Interviewer: The target is UPF0231 protein KPN78578_01240.

Target sequence: MDYEFLRDITGVVKVRMSMDHEAIGHWFNEEVKGNLALLDEVEQAARTVKGSERSWQRAGHEYTLWLDGEEVMIRANQLEFSGDEIEEGMSYYDEESLSLCGVEDFLQVVAAYREFMQQR

Starting minibinder: PIELTDEARYLIYEIIAGINDPDGFRRFREALRQLRAVLGRPISMRELFELMREVEAFRAELRAQ

A model of the two together, with the target as the first chain:
């Protein structure tokens, strides 16, 4: 899983993730948006569930993050998969609407985001 | 078309059900975990969505009969 950080012309930090992990980048860009207190909450949740069968989730405005002791899942709140998607048109069923990764890989991205934020 | 065992097809239905349920994250994760074990390899999100589309197309064809 690869990632990069960019500042746009307004100074806003954006995260771009490698293929199959785009929803993770979208979560940083649409939910986190430099709010490090949100990241503190997620990291604490990850530590709390580690080594247990418990899970934790946080529903945002557009993306929901779910985690347990092994994996993090991020999905679009509007994600829906139906057999008649042609008739419905605008469903959120594409590959960019759902991403999974290991908790440790996710926490590495979080740490890198914090470091990048401190450089400016 | 991808040739799937009945077990793999069942697990893809479970994945679809988990995706379509706002409280379905645990169901989705467990079904995907079992699917990986049945296939004996990891599966990309792109490949998963292709399999889901194929399974739903098959189901839609059966309903039209």
């Amino acid at each position: 899983m690869d990632y990069e950080f960019l500042r746009d012309i307004t100074g806003v930090v954006k995260v771009r993730m490698s293929m199959d992990h785009e929803a993770i980048g979208h979560w940083f860009n649409e939910e986190v948006k430099g709010n490090l207190a949100l990241l503190d909450e997620v990291e604490q949740a990850a530590r709390t569930v580690k080594g247990s069968e418990r899970s934790w989730q946080r529903a945002g405005h557009e993306y929901t993050l779910w985690l347990d002791g092994e994996e993090v899942m991020i999905r679009a709140n509007q994600l829906e998969f139906s057999g008649d998607e042609i008739e419905e048109g605008m469903s959120y069923y594409d590959e960019e609407s759902l991403s999974l990764c290991g908790v440790e890989d996710f926490l590495q991205v979080v740490a890198a985001y914090r470091e990048f934020m401190q450089q400016r | 078309p991808i040739e799937l065992t009945d077990e793999a097809r069942y697990l893809i239905y479970e994945i679809i059900a988990g995706i379509n349920d706002p409280d379905g994250f645990r169901r989705f994760r467990e079904a995907l975990r079992q699917l990986r074990a049945v296939l004996g390899r990891p599966i990309s999100m792109r490949e998963l969505f292709e399999l889901m589309r194929e399974v739903e197309a098959f189901r839609a064809e059966l309903r039209a009969q």

Designer: None of these binders has been made or assayed, so all structures and binding effects are predictions.

Interviewer: The first variant is I19L+R33P+R36K+F49M. What do those binder residues touch?

Designer: I19 rests on target L79 and L98, R36 pairs with target E71, and F49 sits among target F81, Y93, D94, E95 and L98. R33 has no regular partner. The variant ranks worse, with no reliable pose. Proline may disrupt helix 2, and methionine may replace the ring poorly.

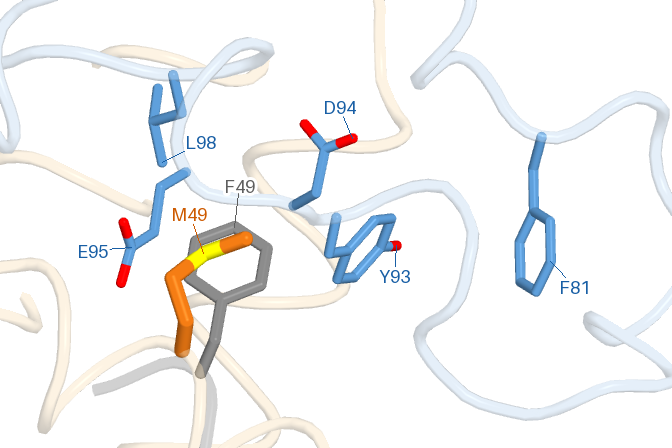
F49M, with the old side chain gray, the new one orange, and target F81, Y93 and L98 blue. Dashes in these pictures mark polar contacts in a single prediction; the text counts only contacts that most of the models share.

Interviewer: What about R36D+F49Y+R53L?

Designer: Near F49 on helix 3, R53 touches target F81 and pairs with target E95. The variant is predicted to be neutral, so the incumbent stays. Y49 retains target F81, Y93 and D94, suggesting a similar ring fits. D36 loses target E71, but binder R33 takes over that salt bridge.

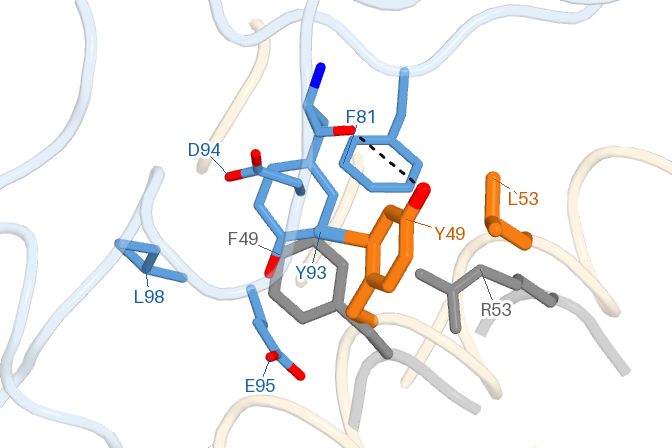
F49Y+R53L beside target F81, Y93 and E95.

Interviewer: And R36I+M45L+F49D+E56K?

Designer: M45 lies against target D20, L98 and L100, and E56 against target F81 and G83. This comes out far behind in the prediction and cannot be placed confidently. Burying a charge at 49 is a plausible cause, though not an isolated one.

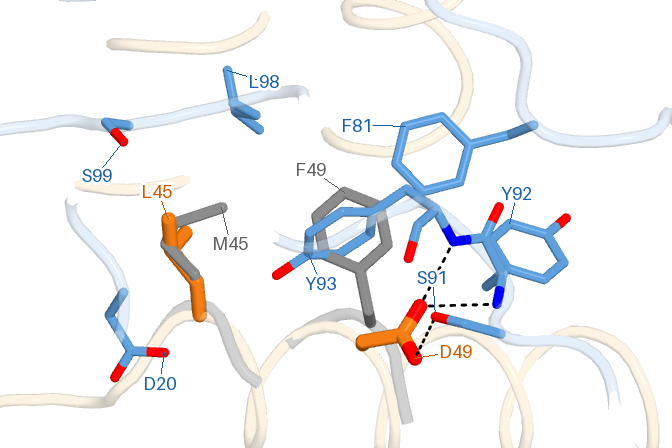
F49D+M45L with target D20, F81, Y93 and L98.

Interviewer: How does I19V+F25H+R26Y+E56Y fare?

Designer: On helix 2, F25 covers target W66 and M73, while R26 hydrogen-bonds to target S55. The variant ranks about level and is not kept. H25 holds both partners, Y26 reaches target W66, and Y56 bonds to the backbone of target G83. Those gains may offset losses such as the shorter V19 leaving target L98.

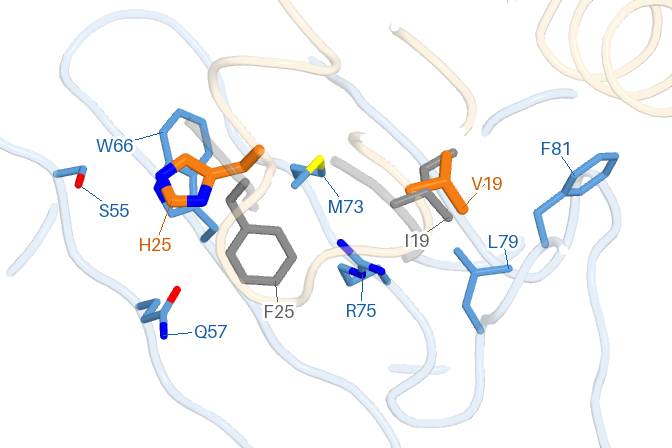
F25H+I19V near target W66, M73 and L79.

Interviewer: Next is F28Y+F49H.

Designer: Like F49, F28 touches target L98, and it also meets target M73 and L100. The pair underperforms in silico, leaving the pose uncertain. Both rings become more polar, which probably suits these greasy surfaces less.

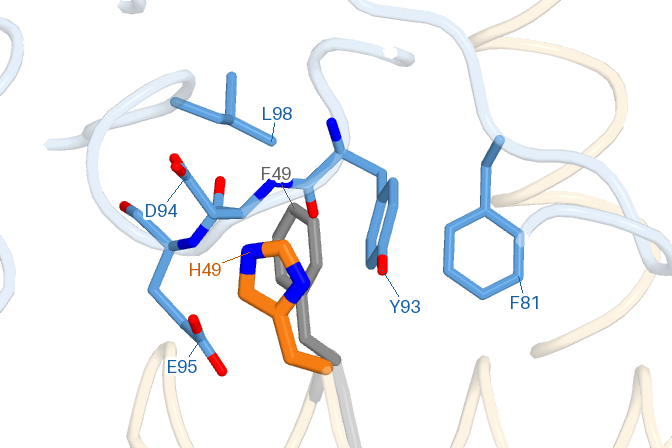
F49H, overlaid on the earlier design's pose, with target F81, Y93 and L98.

Interviewer: What happens with I19L+R29H+S44N+R53M?

Designer: R29 forms salt bridges with target D68, E70 and E71, and loop residue S44 grazes target D20. The prediction is roughly a tie, so the incumbent remains. H29 hydrogen-bonds to target D68 and E71, perhaps standing in for the charge pairs, while M53 meets target I86.

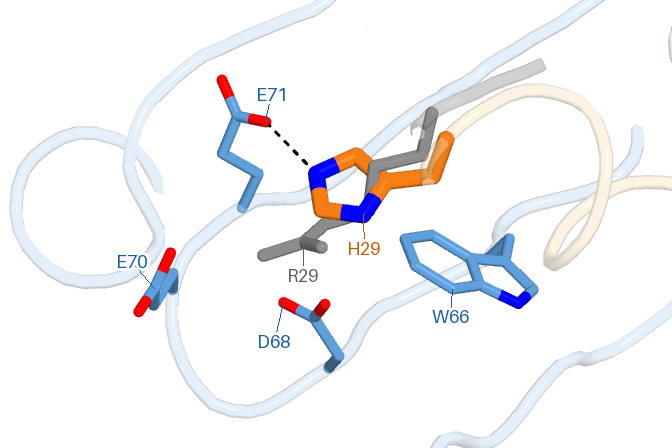
R29H among target W66, D68, E70 and E71.

Interviewer: And I16F+I19F+R36S?

Designer: On helix 1, I16 leans on target F81, and the backbone of I19 bonds to target R75. This is predicted to be deleterious. Both rings keep the old packing partners, but the R75 bond disappears and S36 loses target E71. The added bulk may hold the helix away.

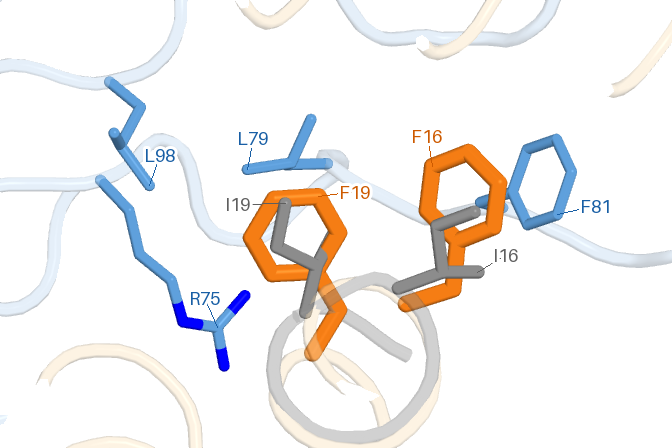
I19F+I16F beside target R75, L79, F81 and L98.

Interviewer: Where does R36V+F49E+R53Y land?

Designer: R36 and R53 pair with target E71 and E95 respectively, and F49 nestles between target F81 and Y93. The variant ranks worse, and its placement is unclear. Glutamate at 49 probably sacrifices ring packing while bringing negative charge near target D94 and E95, though the other mutations may contribute.

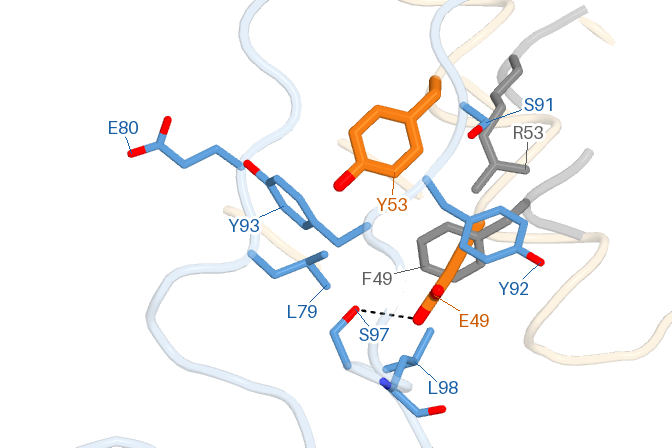
F49E+R53Y with target L79, Y93 and L98.

Interviewer: What about I19L+L32F?

Designer: I19 has its contacts with target R75, L79 and L98, while L32 on helix 2 only brushes target L100. The variant ranks better and becomes the incumbent. F32 now presses against that strand leucine, and L19 keeps target R75 and L98. The ring plausibly fills a gap, although neither mutation appears alone.

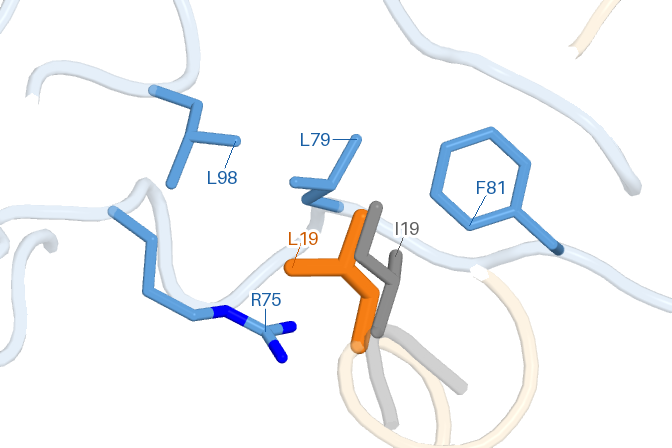
I19L with target R75, L79, F81 and L98.

Interviewer: From there, L19D+F32M+R53F?

Designer: L19 and F32 cover target L98 and L100, and R53 now lies on target Y93. The variant ranks far worse, without a dependable pose. Aspartate is costly to strip of water, so placing it against a leucine is a likely problem.

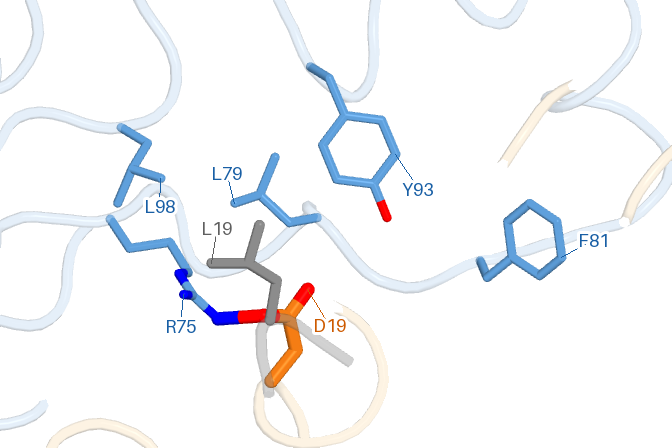
L19D near target R75, L79, F81 and L98.

Interviewer: How about N20K+R26Q+R29K+R63I?

Designer: N20 bonds to the backbone of target F81, and R26 to target E53 and S55. R29 pairs with the target's acidic cluster, and R63 with target D84. This outperforms the incumbent in silico, and all four mutations carry forward. K29 keeps the salt bridges, Q26 bonds to target D68, K20 rests on target F81, and I63 has no lasting partner. Binder P22 also gains a backbone bond to target W66. Helix 2 may seat better, but no single mutation can take the credit.

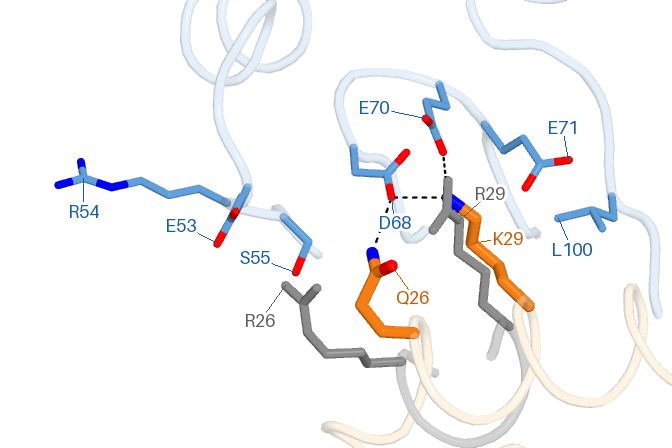
R29K+R26Q beside target S55, D68, E70 and E71.

Interviewer: What does F25L+R46Y do?

Designer: F25 now spans target S55, W66, L67, D68 and M73, and R46 touches target E95. The pair comes out far behind in the prediction, and the binder shifts. Y46 still meets E95, but L25 reaches only target W66, M73 and R75, and the new bonds from binder P22 and Q26 vanish. The flat ring probably helps anchor this end.

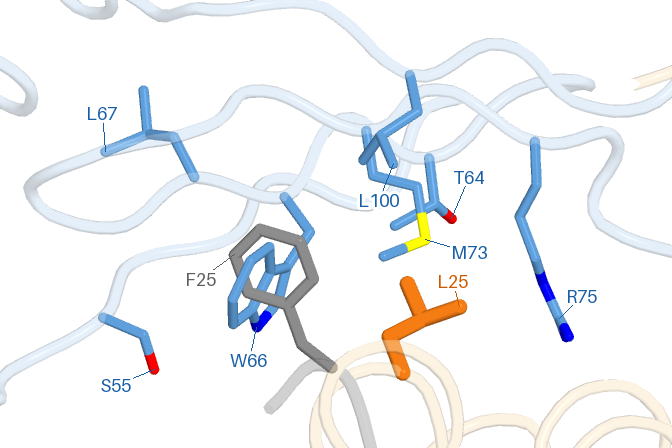
F25L with target S55, W66, M73 and R75.

Interviewer: And K20R+V38E+R59V?

Designer: K20 lies on target F81, whereas V38 and R59 make no consistent target contact. The variant is predicted to be strongly deleterious. R20 keeps F81, yet binder P22 and Q26 lose their bonds and F28 leaves target L100. Contacts at the mutated sites don't explain this; the binder's own helices may be affected.

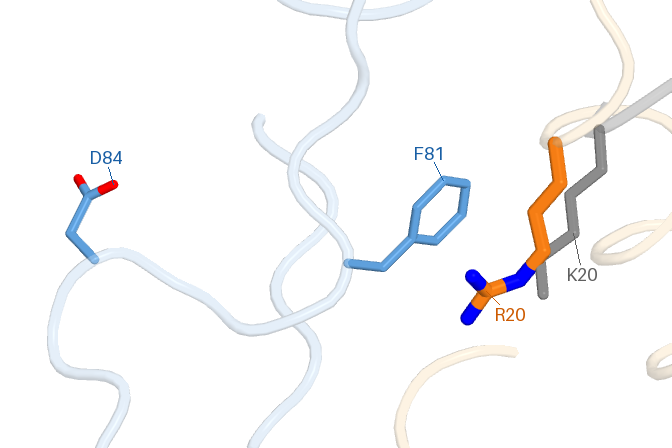
K20R near target F81 and D84.

Interviewer: Next is P22G+L51A+M52L.

Designer: Loop residue P22 bonds through its backbone to target W66, M52 touches target F81, and L51 has no regular partner. The variant comes out ahead in the prediction and is the new incumbent. G22 and L52 preserve those contacts, so the reason is unclear. A more flexible loop might let the helices settle.

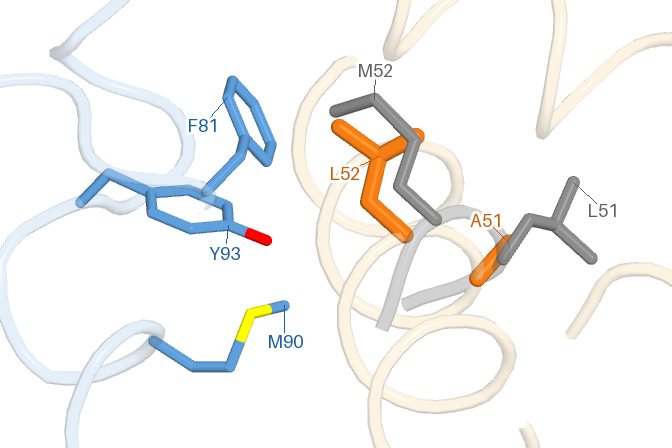
M52L+L51A with target F81, M90 and Y93.

Interviewer: How does F25L+F32L+E56Q fare?

Designer: F25 covers the patch around target W66, F32 meets target L100, and E56 now just skims target F81. This underperforms by a wide margin in silico, with no trustworthy pose. Both variants containing F25L fall far behind, which points toward that ring, although F32 is lost here too.

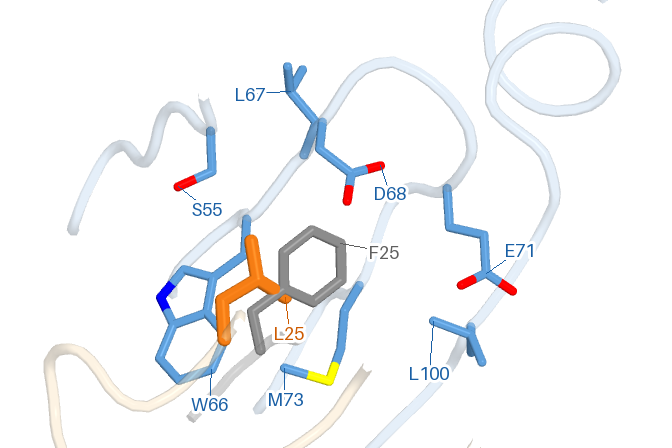
F25L among target W66, L67, D68 and M73.

Interviewer: What about K20R+E56D?

Designer: Both old residues touch target F81, E56 only lightly. The pair is predicted to be neutral and is not kept. R20 stays on F81, and D56 bonds to target Y93 and the backbone of target S82. Binder L52 leaves F81, perhaps cancelling that gain. Arginine at 20 therefore seems unlikely to explain the earlier large drop alone.

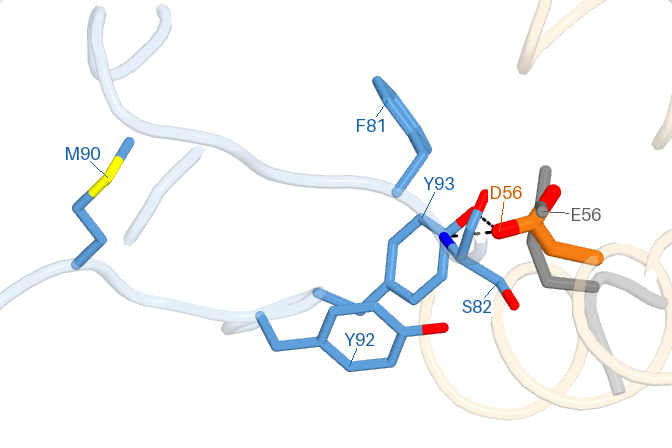
E56D beside target F81, S82 and Y93.

Interviewer: And R9F+F32L+E56D?

Designer: R9 has no persistent target contact, F32 rests on target L100, and E56 grazes target F81. The variant ranks worse. F9 finds no partner and D56 again bonds to target S82 and Y93, but L32 scarcely reaches L100. Losing the ring at 32 is the likeliest cause, though R9F could matter.

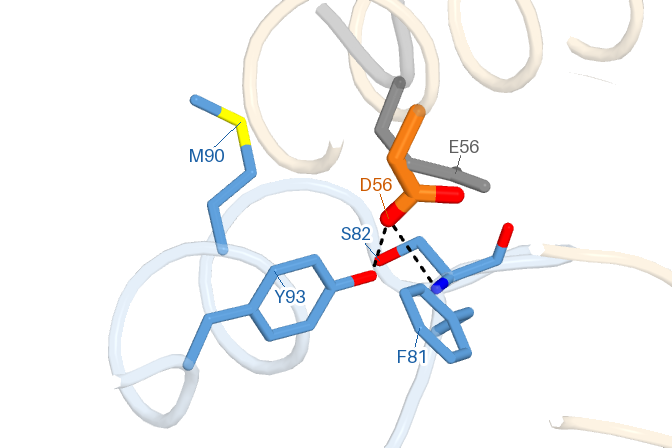
E56D with target F81, S82, M90 and Y93.

Interviewer: Which design is best overall?

Designer: The incumbent, carrying I19L+N20K+P22G+R26Q+R29K+L32F+L51A+M52L+R63I. It ranks far better than the start, and its interface is predicted with confidence.

Final sequence: PIELTDEARYLIYEIIAGLKDGDGFQRFKEAFRQLRAVLGRPISMRELFEALREVEAFRAELIAQ

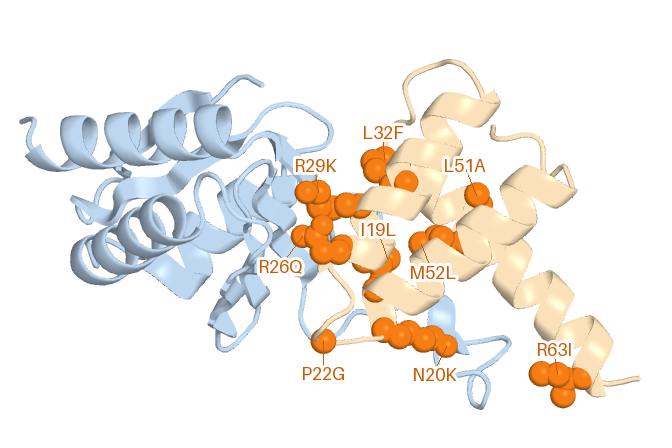
The final complex, with the target pale blue, the binder pale orange, and side chains that differ from the start as orange spheres.

Interviewer: So what does this target want from a binder?

Designer: The predictions favor hydrophobic cover for its strands, although every variant combines mutations, so each assignment is an inference. Phenylalanine suits binder position 25 over target W66 and M73, and positions 28 and 32 around target L100. Position 19 suits a mid-sized aliphatic residue that touches target L98 and keeps its backbone bond to target R75. Position 49 calls for a large aromatic ring against target Y93, while binder I16, K20 and L52 gather around target F81.

Among polar contacts, the predictions favor lysine at 29 facing target D68, E70 and E71, together with glutamine at 26. They disfavor acids at 19 or 49, leucine at 25 or 32, and bulky rings at 16 and 19 together.